User: The target is nucleoside diphosphate kinase from Listeria.

Target sequence: MEKTFVMVKPDGVQRGLIGQLISRFEQKGLRIKAAKLMQISDSLAKTHYAEHDGKPFFPDLIHFITSGPVFAMVLEGDEAITTARQMMGKTNPLEALPGTIRFDFGLHTNRNIIHGSDSAASAEREIGLFFKKEELLDYEKATDSWL

Starting antibody Fv, numbered sequentially along each chain: VH: EVQLVQSGAEVKKPGASVKVSCKASGYNVGAYYTYWVRQAPGQGLEWIGEIIAKLDRTNFNEKFKSRATLTVDTSTSTAYLELSSLRSEDTAVYYCARDHIMDYWGQGTLVTVSS VL: DIQMTQSPSSLSASVGDRVTITCKASQNVSYSLAWFQQKPGKAPKGLIYSASYLQSGVPSRFSGSGSGTDFTLTISSLQPEDFATYYCQQRYSNPDTFGQGTKVEIK

The two are predicted to dock like this:
Amino acid sequence: MEKTFVMVKPDGVQRGLIGQLISRFEQKGLRIKAAKLMQISDSLAKTHYAEHDGKPFFPDLIHFITSGPVFAMVLEGDEAITTARQMMGKTNPLEALPGTIRFDFGLHTNRNIIHGSDSAASAEREIGLFFKKEELLDYEKATDSWL
Amino acid sequence: EVQLVQSGAEVKKPGASVKVSCKASGYNVGAYYTYWVRQAPGQGLEWIGEIIAKLDRTNFNEKFKSRATLTVDTSTSTAYLELSSLRSEDTAVYYCARDHIMDYWGQGTLVTVSS
Amino acid sequence: DIQMTQSPSSLSASVGDRVTITCKASQNVSYSLAWFQQKPGKAPKGLIYSASYLQSGVPSRFSGSGSGTDFTLTISSLQPEDFATYYCQQRYSNPDTFGQGTKVEIK
Repeated sequence: MEKTFVMVKPDGVQRGLIGQLISRFEQKGLRIKAAKLMQISDSLAKTHYAEHDGKPFFPDLIHFITSGPVFAMVLEGDEAITTARQMMGKTNPLEALPGTIRFDFGLHTNRNIIHGSDSAASAEREIGLFFKKEELLDYEKATDSWL
Repeated sequence: EVQLVQSGAEVKKPGASVKVSCKASGYNVGAYYTYWVRQAPGQGLEWIGEIIAKLDRTNFNEKFKSRATLTVDTSTSTAYLELSSLRSEDTAVYYCARDHIMDYWGQGTLVTVSS
Repeated sequence: DIQMTQSPSSLSASVGDRVTITCKASQNVSYSLAWFQQKPGKAPKGLIYSASYLQSGVPSRFSGSGSGTDFTLTISSLQPEDFATYYCQQRYSNPDTFGQGTKVEIK
């Protein structure tokens, strides 16, 4: 089954959205392979956003993502990358469809609640940056046959 | 353009050490895992270890952990594998590769260990 | 250590043939399986990652499938440049391990 990286960003954490967002992904049928509340270090932020190093917005991006805890998780399921991103909605919350996370909880692009990997390649990279192999758990759920 | 260029072939005696370099261009070498694998003549591939310097993380195949050292010099954009206490079975081509998906590979460095 | 066993060890095929190579893991490796191509005297080249995703620039005649313990690399119509040795690799558990290789030769 496909894995993806999902992260509730500092704005989503401060707004108390972690529990509700976890519930949405589980109810959709995605399996949690790993999850943790963490403070992103300066080095991890700069590593994650290394492709943007040198751009004018880079310092603000680093400041935002390190401004408070994030809730990072690895989700697994059929088409998990596309599924998670469809559940999140478009990057601009005002363009997101009703029922998506960003429509329901967001107003502005720079406070858009949540991040999800945009491809299988970026999922592999992001999972490897935020989690060690042993933090990913392999297990079966009683509901697997009903999905 | 992403490119990995490795140091030249080496001949060593048993008990010596070797240090293989892997110069990266076109990306920030410290922000990506650098993978090290080897291939003995006529044999398959064997994983040695990996390093991501910005996160100060190194993982080894336990087989090599006591003899292998992985480093990255970000100022020269160069990753290094040092293997000590060489034996004849360490004769192999040594490769570096970028990232978890190994999308780019160095050309290989032949290390020959002979008495 | 998770052992990766490829089948067949070698095969002979003609241009245009459909070629199937299998890789069996001694334990569940989920989708953490990659495929590589290597020509004599050259570095390996990544083909497939995470069981089924093509690396950038890899022709669509290559495909990967499977999960858990049983995986398949398929070349739908073999081309002259595809005569090489193919390796699978798991990255589910340390140490990362490779299959012994499958040599694809011209018939």

Reply: Every structure and effect on binding described here comes from computation, not experiment.

User: Heavy-chain H100, in CDR-H3, only grazes target E124. Could H100->Y cost the binder some of its grip?

Reply: Yes, the predicted grip loosens sharply. The mutant has no reliable pose; perhaps the larger ring cannot fit beside the target's helix.

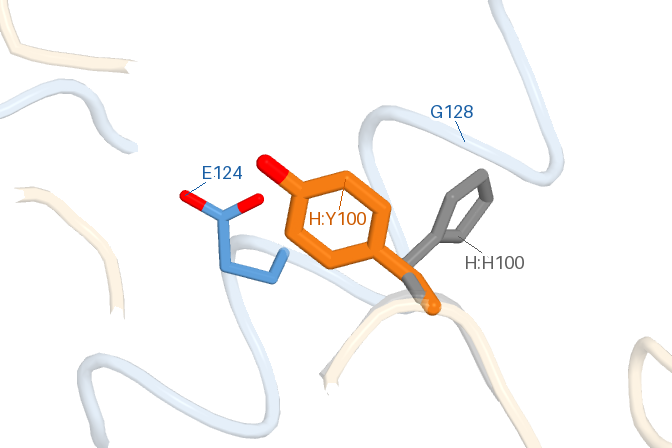
Heavy-chain H100->Y overlaid on the earlier pose near target E124 and G128, with the old side chain gray, the new orange and target residues blue. In every panel, a dashed line is a polar contact in that particular model; a bond that most other predictions lack is treated as absent in the text.

User: Light-chain Y49, a framework residue, lies against target A120, A121 and E124 and hydrogen-bonds to A121's backbone. Does Y49->D improve recognition?

Reply: No, predicted recognition is far worse, and the pose becomes uncertain. Aspartate probably sacrifices the ring's packing while bringing negative charge near target E124.

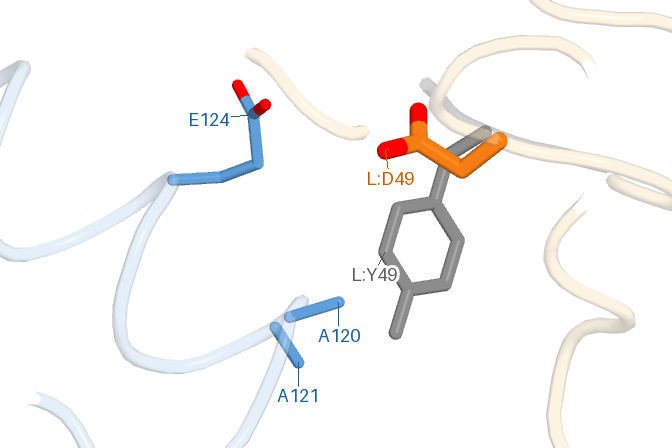
Light-chain Y49->D overlaid on the earlier pose near target A120, A121 and E124.

User: Heavy-chain L55, in CDR-H2, rests on target L44 and T47. Does the L55->N mutant bind better or worse?

Reply: Much worse, by prediction. No convincing complex forms, likely because polar asparagine is a poor replacement for leucine against this partly hydrophobic patch.

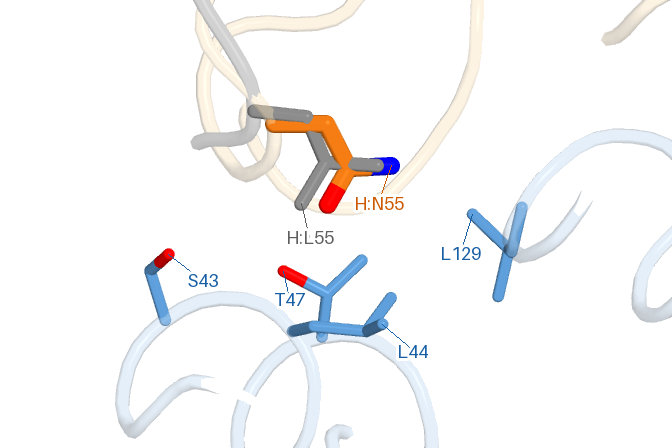
Heavy-chain L55->N overlaid on the earlier pose near target S43, L44, T47 and L129.

User: Neighboring heavy-chain K54 leans on target T47. Could K54->N weaken the grip?

Reply: No, the computed grip tightens, making this the best design so far. Asparagine hydrogen-bonds to T47, suggesting that a short amide suits this threonine better than a long, charged side chain.

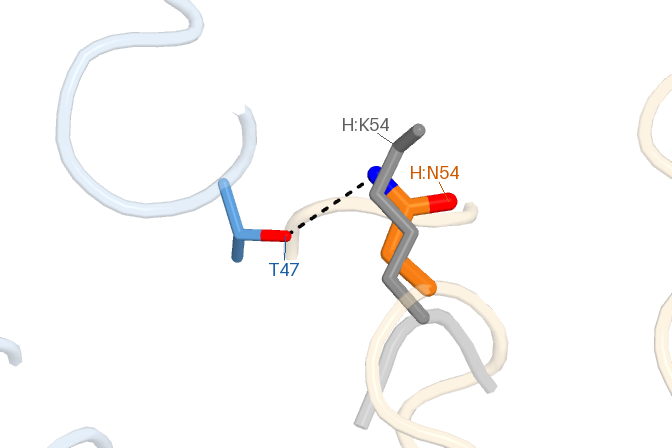
Heavy-chain K54->N beside target T47.

User: With that substitution carried forward, consider light-chain Y53 in CDR-L2, which contacts target E2 and A120 and hydrogen-bonds to E2. Does Y53->H improve recognition?

Reply: No, modelled recognition is essentially unaffected, so tyrosine stays. Histidine makes the same contacts, apparently serving as another polar ring.

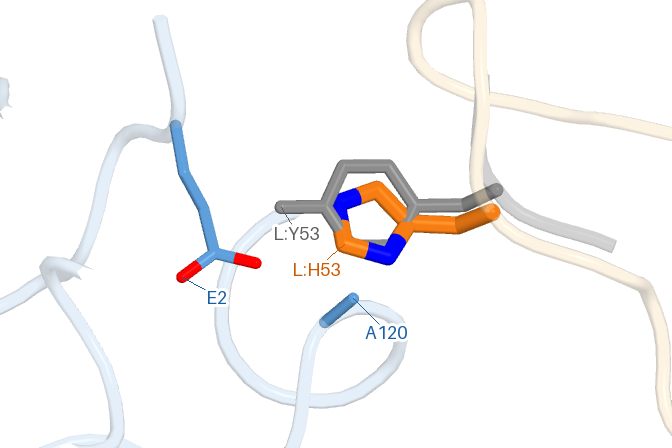
Light-chain Y53->H beside target E2 and A120.

User: Heavy-chain Y32, in CDR-H1, sits against target R125, while heavy-chain L55 now touches target S43, L44 and T47. Is Y32->Q/L55->Y better or worse than the best design so far?

Reply: Worse; predicted binding drops steeply, with no dependable pose. Losing the ring at 32 or crowding position 55 could be responsible, but the pair cannot separate those effects.

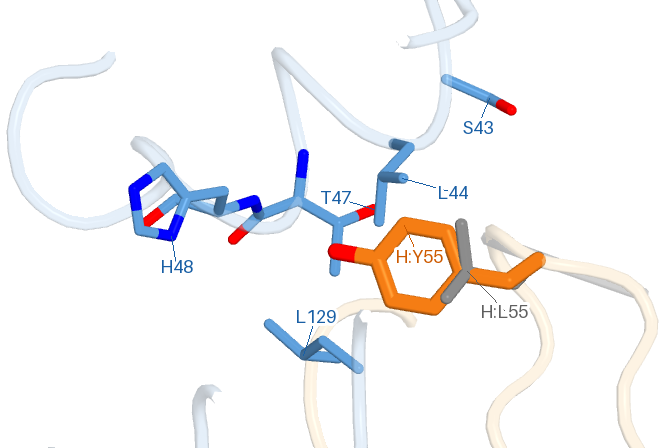
Heavy-chain L55->Y overlaid on the earlier pose near target S43, L44 and T47.

User: Returning to light-chain Y53, against target E2 and A120, could Y53->K cost some grip?

Reply: No, the expected grip stays about as before, and tyrosine remains. Lysine touches both residues and forms a salt bridge with E2, while heavy-chain H100 gains contact with target R125. The cost of pulling the charges away from water may offset the bridge.

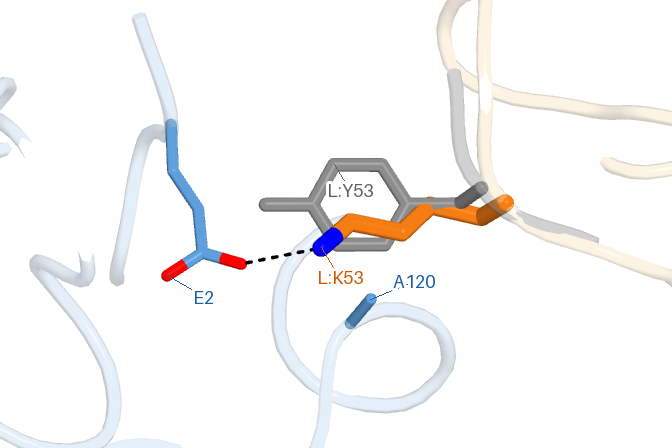
Light-chain Y53->K beside target E2 and A120.

User: Light-chain Y31, in CDR-L1, covers target M1 and hydrogen-bonds to its backbone; light-chain S50, in CDR-L2, hydrogen-bonds to target E124. Does Y31->V/S50->N improve recognition?

Reply: No, predicted recognition hardly changes, so neither is kept. Valine only brushes target M1 and K3, asparagine preserves the E124 bond, and light-chain Y49 loses its packing against E124. The M1 contact seems dispensable, unless the asparagine compensates.

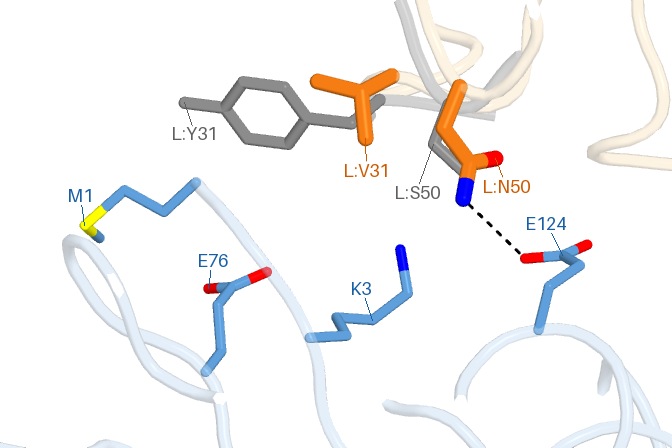
Light-chain Y31->V/S50->N near target M1, K3, E76 and E124.

User: Heavy-chain N54 hydrogen-bonds to target T47, and light-chain D96, in CDR-L3, forms a salt bridge with target K133. Would N54->K/D96->Y bind better or worse?

Reply: Far worse, by prediction. The binder docks differently, with the lysine making no stable contact and the tyrosine hydrogen-bonding to target K46. Restoring lysine undoes the earlier gain, but the starting design held its pose with it, so the shift plausibly reflects replacing D96 and its salt bridge.

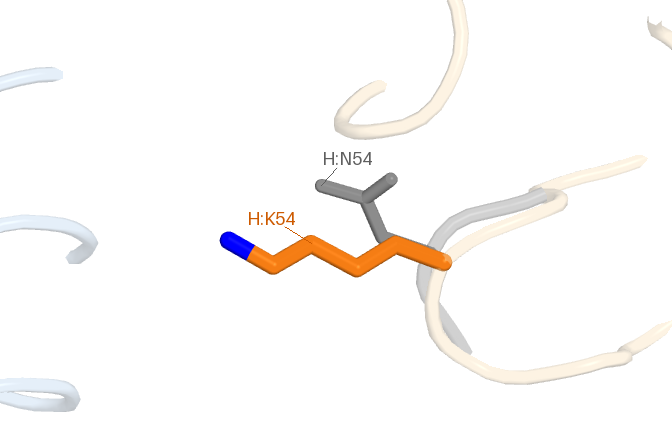
Heavy-chain N54->K with the old binder overlaid on the new pose and no target residue close enough to draw.

User: Heavy-chain I101, in CDR-H3, presses against target E124. Could I101->V loosen the grip?

Reply: No, the computed grip is about the same, and isoleucine stays. Valine still reaches E124, so the extra carbon appears to add little.

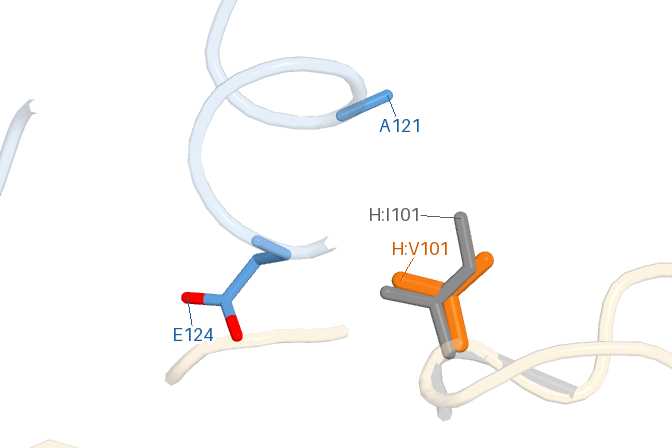
Heavy-chain I101->V beside target A121 and E124.

User: Heavy-chain R57, in CDR-H2, hydrogen-bonds to the backbone of target G128 and L129. Does R57->Q improve recognition?

Reply: No, predicted recognition worsens. Glutamine makes no lasting contact, and heavy-chain L55 slips off target S43 and T47, although heavy-chain A31 gains contact with T47. Arginine's length and multiple donors probably let it reach backbone carbonyls that glutamine cannot.

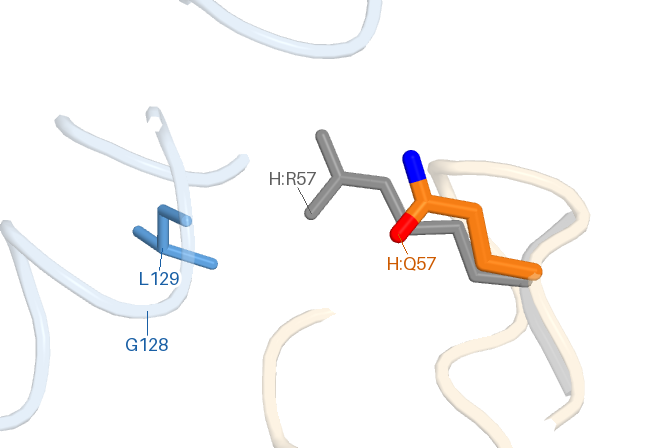
Heavy-chain R57->Q near target G128 and L129.

User: Heavy-chain I52, also in CDR-H2, scarcely reaches target T47 and L129. Does I52->L bind better or worse than the best design so far?

Reply: Neither; expected binding is about the same, so isoleucine remains. Leucine just skims L129, and its similar size and hydrophobicity presumably disturb little.

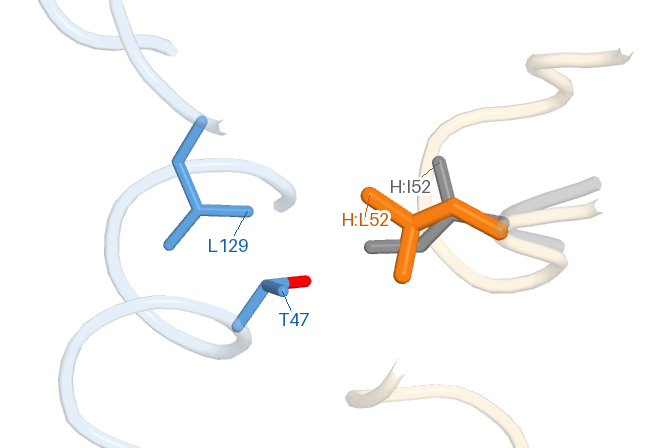
Heavy-chain I52->L near target T47 and L129.

User: Heavy-chain H100 now lightly touches target G128, and light-chain R91, in CDR-L3, hydrogen-bonds through its backbone to target K133. Could H100->Q/R91->Y cost some grip?

Reply: No, the predicted grip tightens, and this becomes the best design so far. Glutamine hydrogen-bonds to target E124's backbone. Tyrosine lies against E124 and hydrogen-bonds to it, retaining the backbone bond to K133, while light-chain N94 gains its own bond to K133. Fuller engagement of these two target residues may explain the gain, though neither substitution can be credited alone.

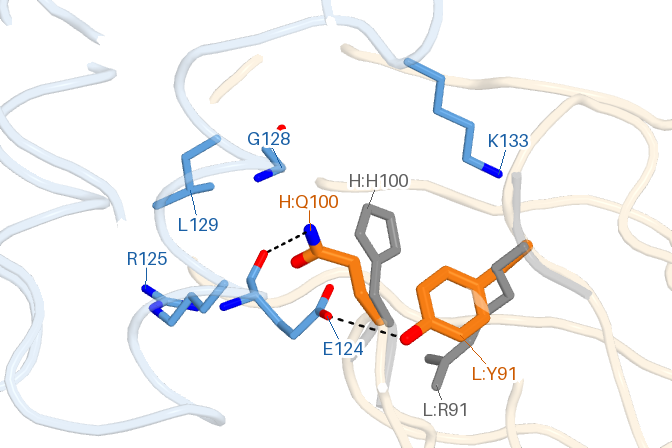
Heavy-chain H100->Q and light-chain R91->Y near target E124, G128 and K133.

User: With both carried forward, heavy-chain I52 still only grazes target T47 and L129. Does I52->R improve recognition?

Reply: No, modelled recognition is far worse. The binder adopts another pose, with arginine faintly touching target L37, M38 and Q39. The original interface probably cannot accommodate a long, charged residue here.

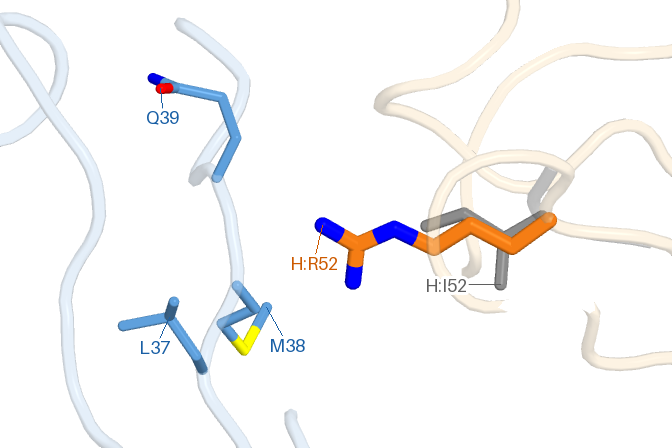
Heavy-chain I52->R near target L37, M38 and Q39, with the old binder overlaid on the new pose.

User: In CDR-L3, light-chain S93 brushes target K133, and light-chain N94 hydrogen-bonds to it. Would the S93->T/N94->D mutant bind better or worse?

Reply: Neither; predicted binding is about level, so the pair is not kept. Threonine remains marginal, while aspartate forms a salt bridge with K133. Two lost hydrogen bonds may cancel that benefit: heavy-chain Q100 to target E124, and light-chain N28 to target D138.

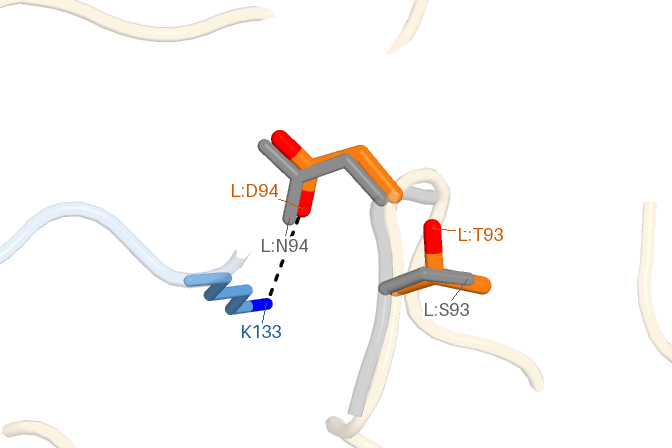
Light-chain S93->T/N94->D beside target K133.

User: Which design is best overall?

Reply: The one combining heavy-chain K54->N/H100->Q with light-chain R91->Y. It is predicted to bind far better than the start, with a confidently modelled interface.

Final sequence: VH: EVQLVQSGAEVKKPGASVKVSCKASGYNVGAYYTYWVRQAPGQGLEWIGEIIANLDRTNFNEKFKSRATLTVDTSTSTAYLELSSLRSEDTAVYYCARDQIMDYWGQGTLVTVSS VL: DIQMTQSPSSLSASVGDRVTITCKASQNVSYSLAWFQQKPGKAPKGLIYSASYLQSGVPSRFSGSGSGTDFTLTISSLQPEDFATYYCQQYYSNPDTFGQGTKVEIK

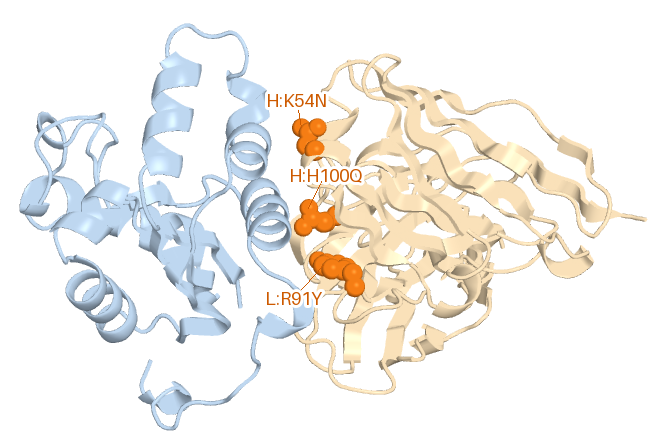
The final complex, with the target pale blue, the binder pale orange and the changed side chains as orange spheres.

User: What does this target want from a binder?

Reply: The predictions favor surrounding target E124 and its helix with packing and neutral hydrogen-bonding groups: light-chain Y49 and S50, plus the pair of light-chain Y91 and heavy-chain Q100. They also favor hydrophobic heavy-chain L55 against target L44 and T47, long heavy-chain R57 reaching the backbone of target G128 and L129, and probably acidic light-chain D96 opposite target K133. Asparagine is preferred to lysine at heavy-chain 54, although its T47 bond is not evident in the final model.

There is latitude for histidine or lysine at light-chain 53, valine at heavy-chain 101 and leucine at heavy-chain 52. Mutants adding salt bridges show no net predicted gain. The predictions argue against aspartate at light-chain 49 and, in the heavy chain, against tyrosine at 100, asparagine at 55, glutamine at 57 and arginine at 52.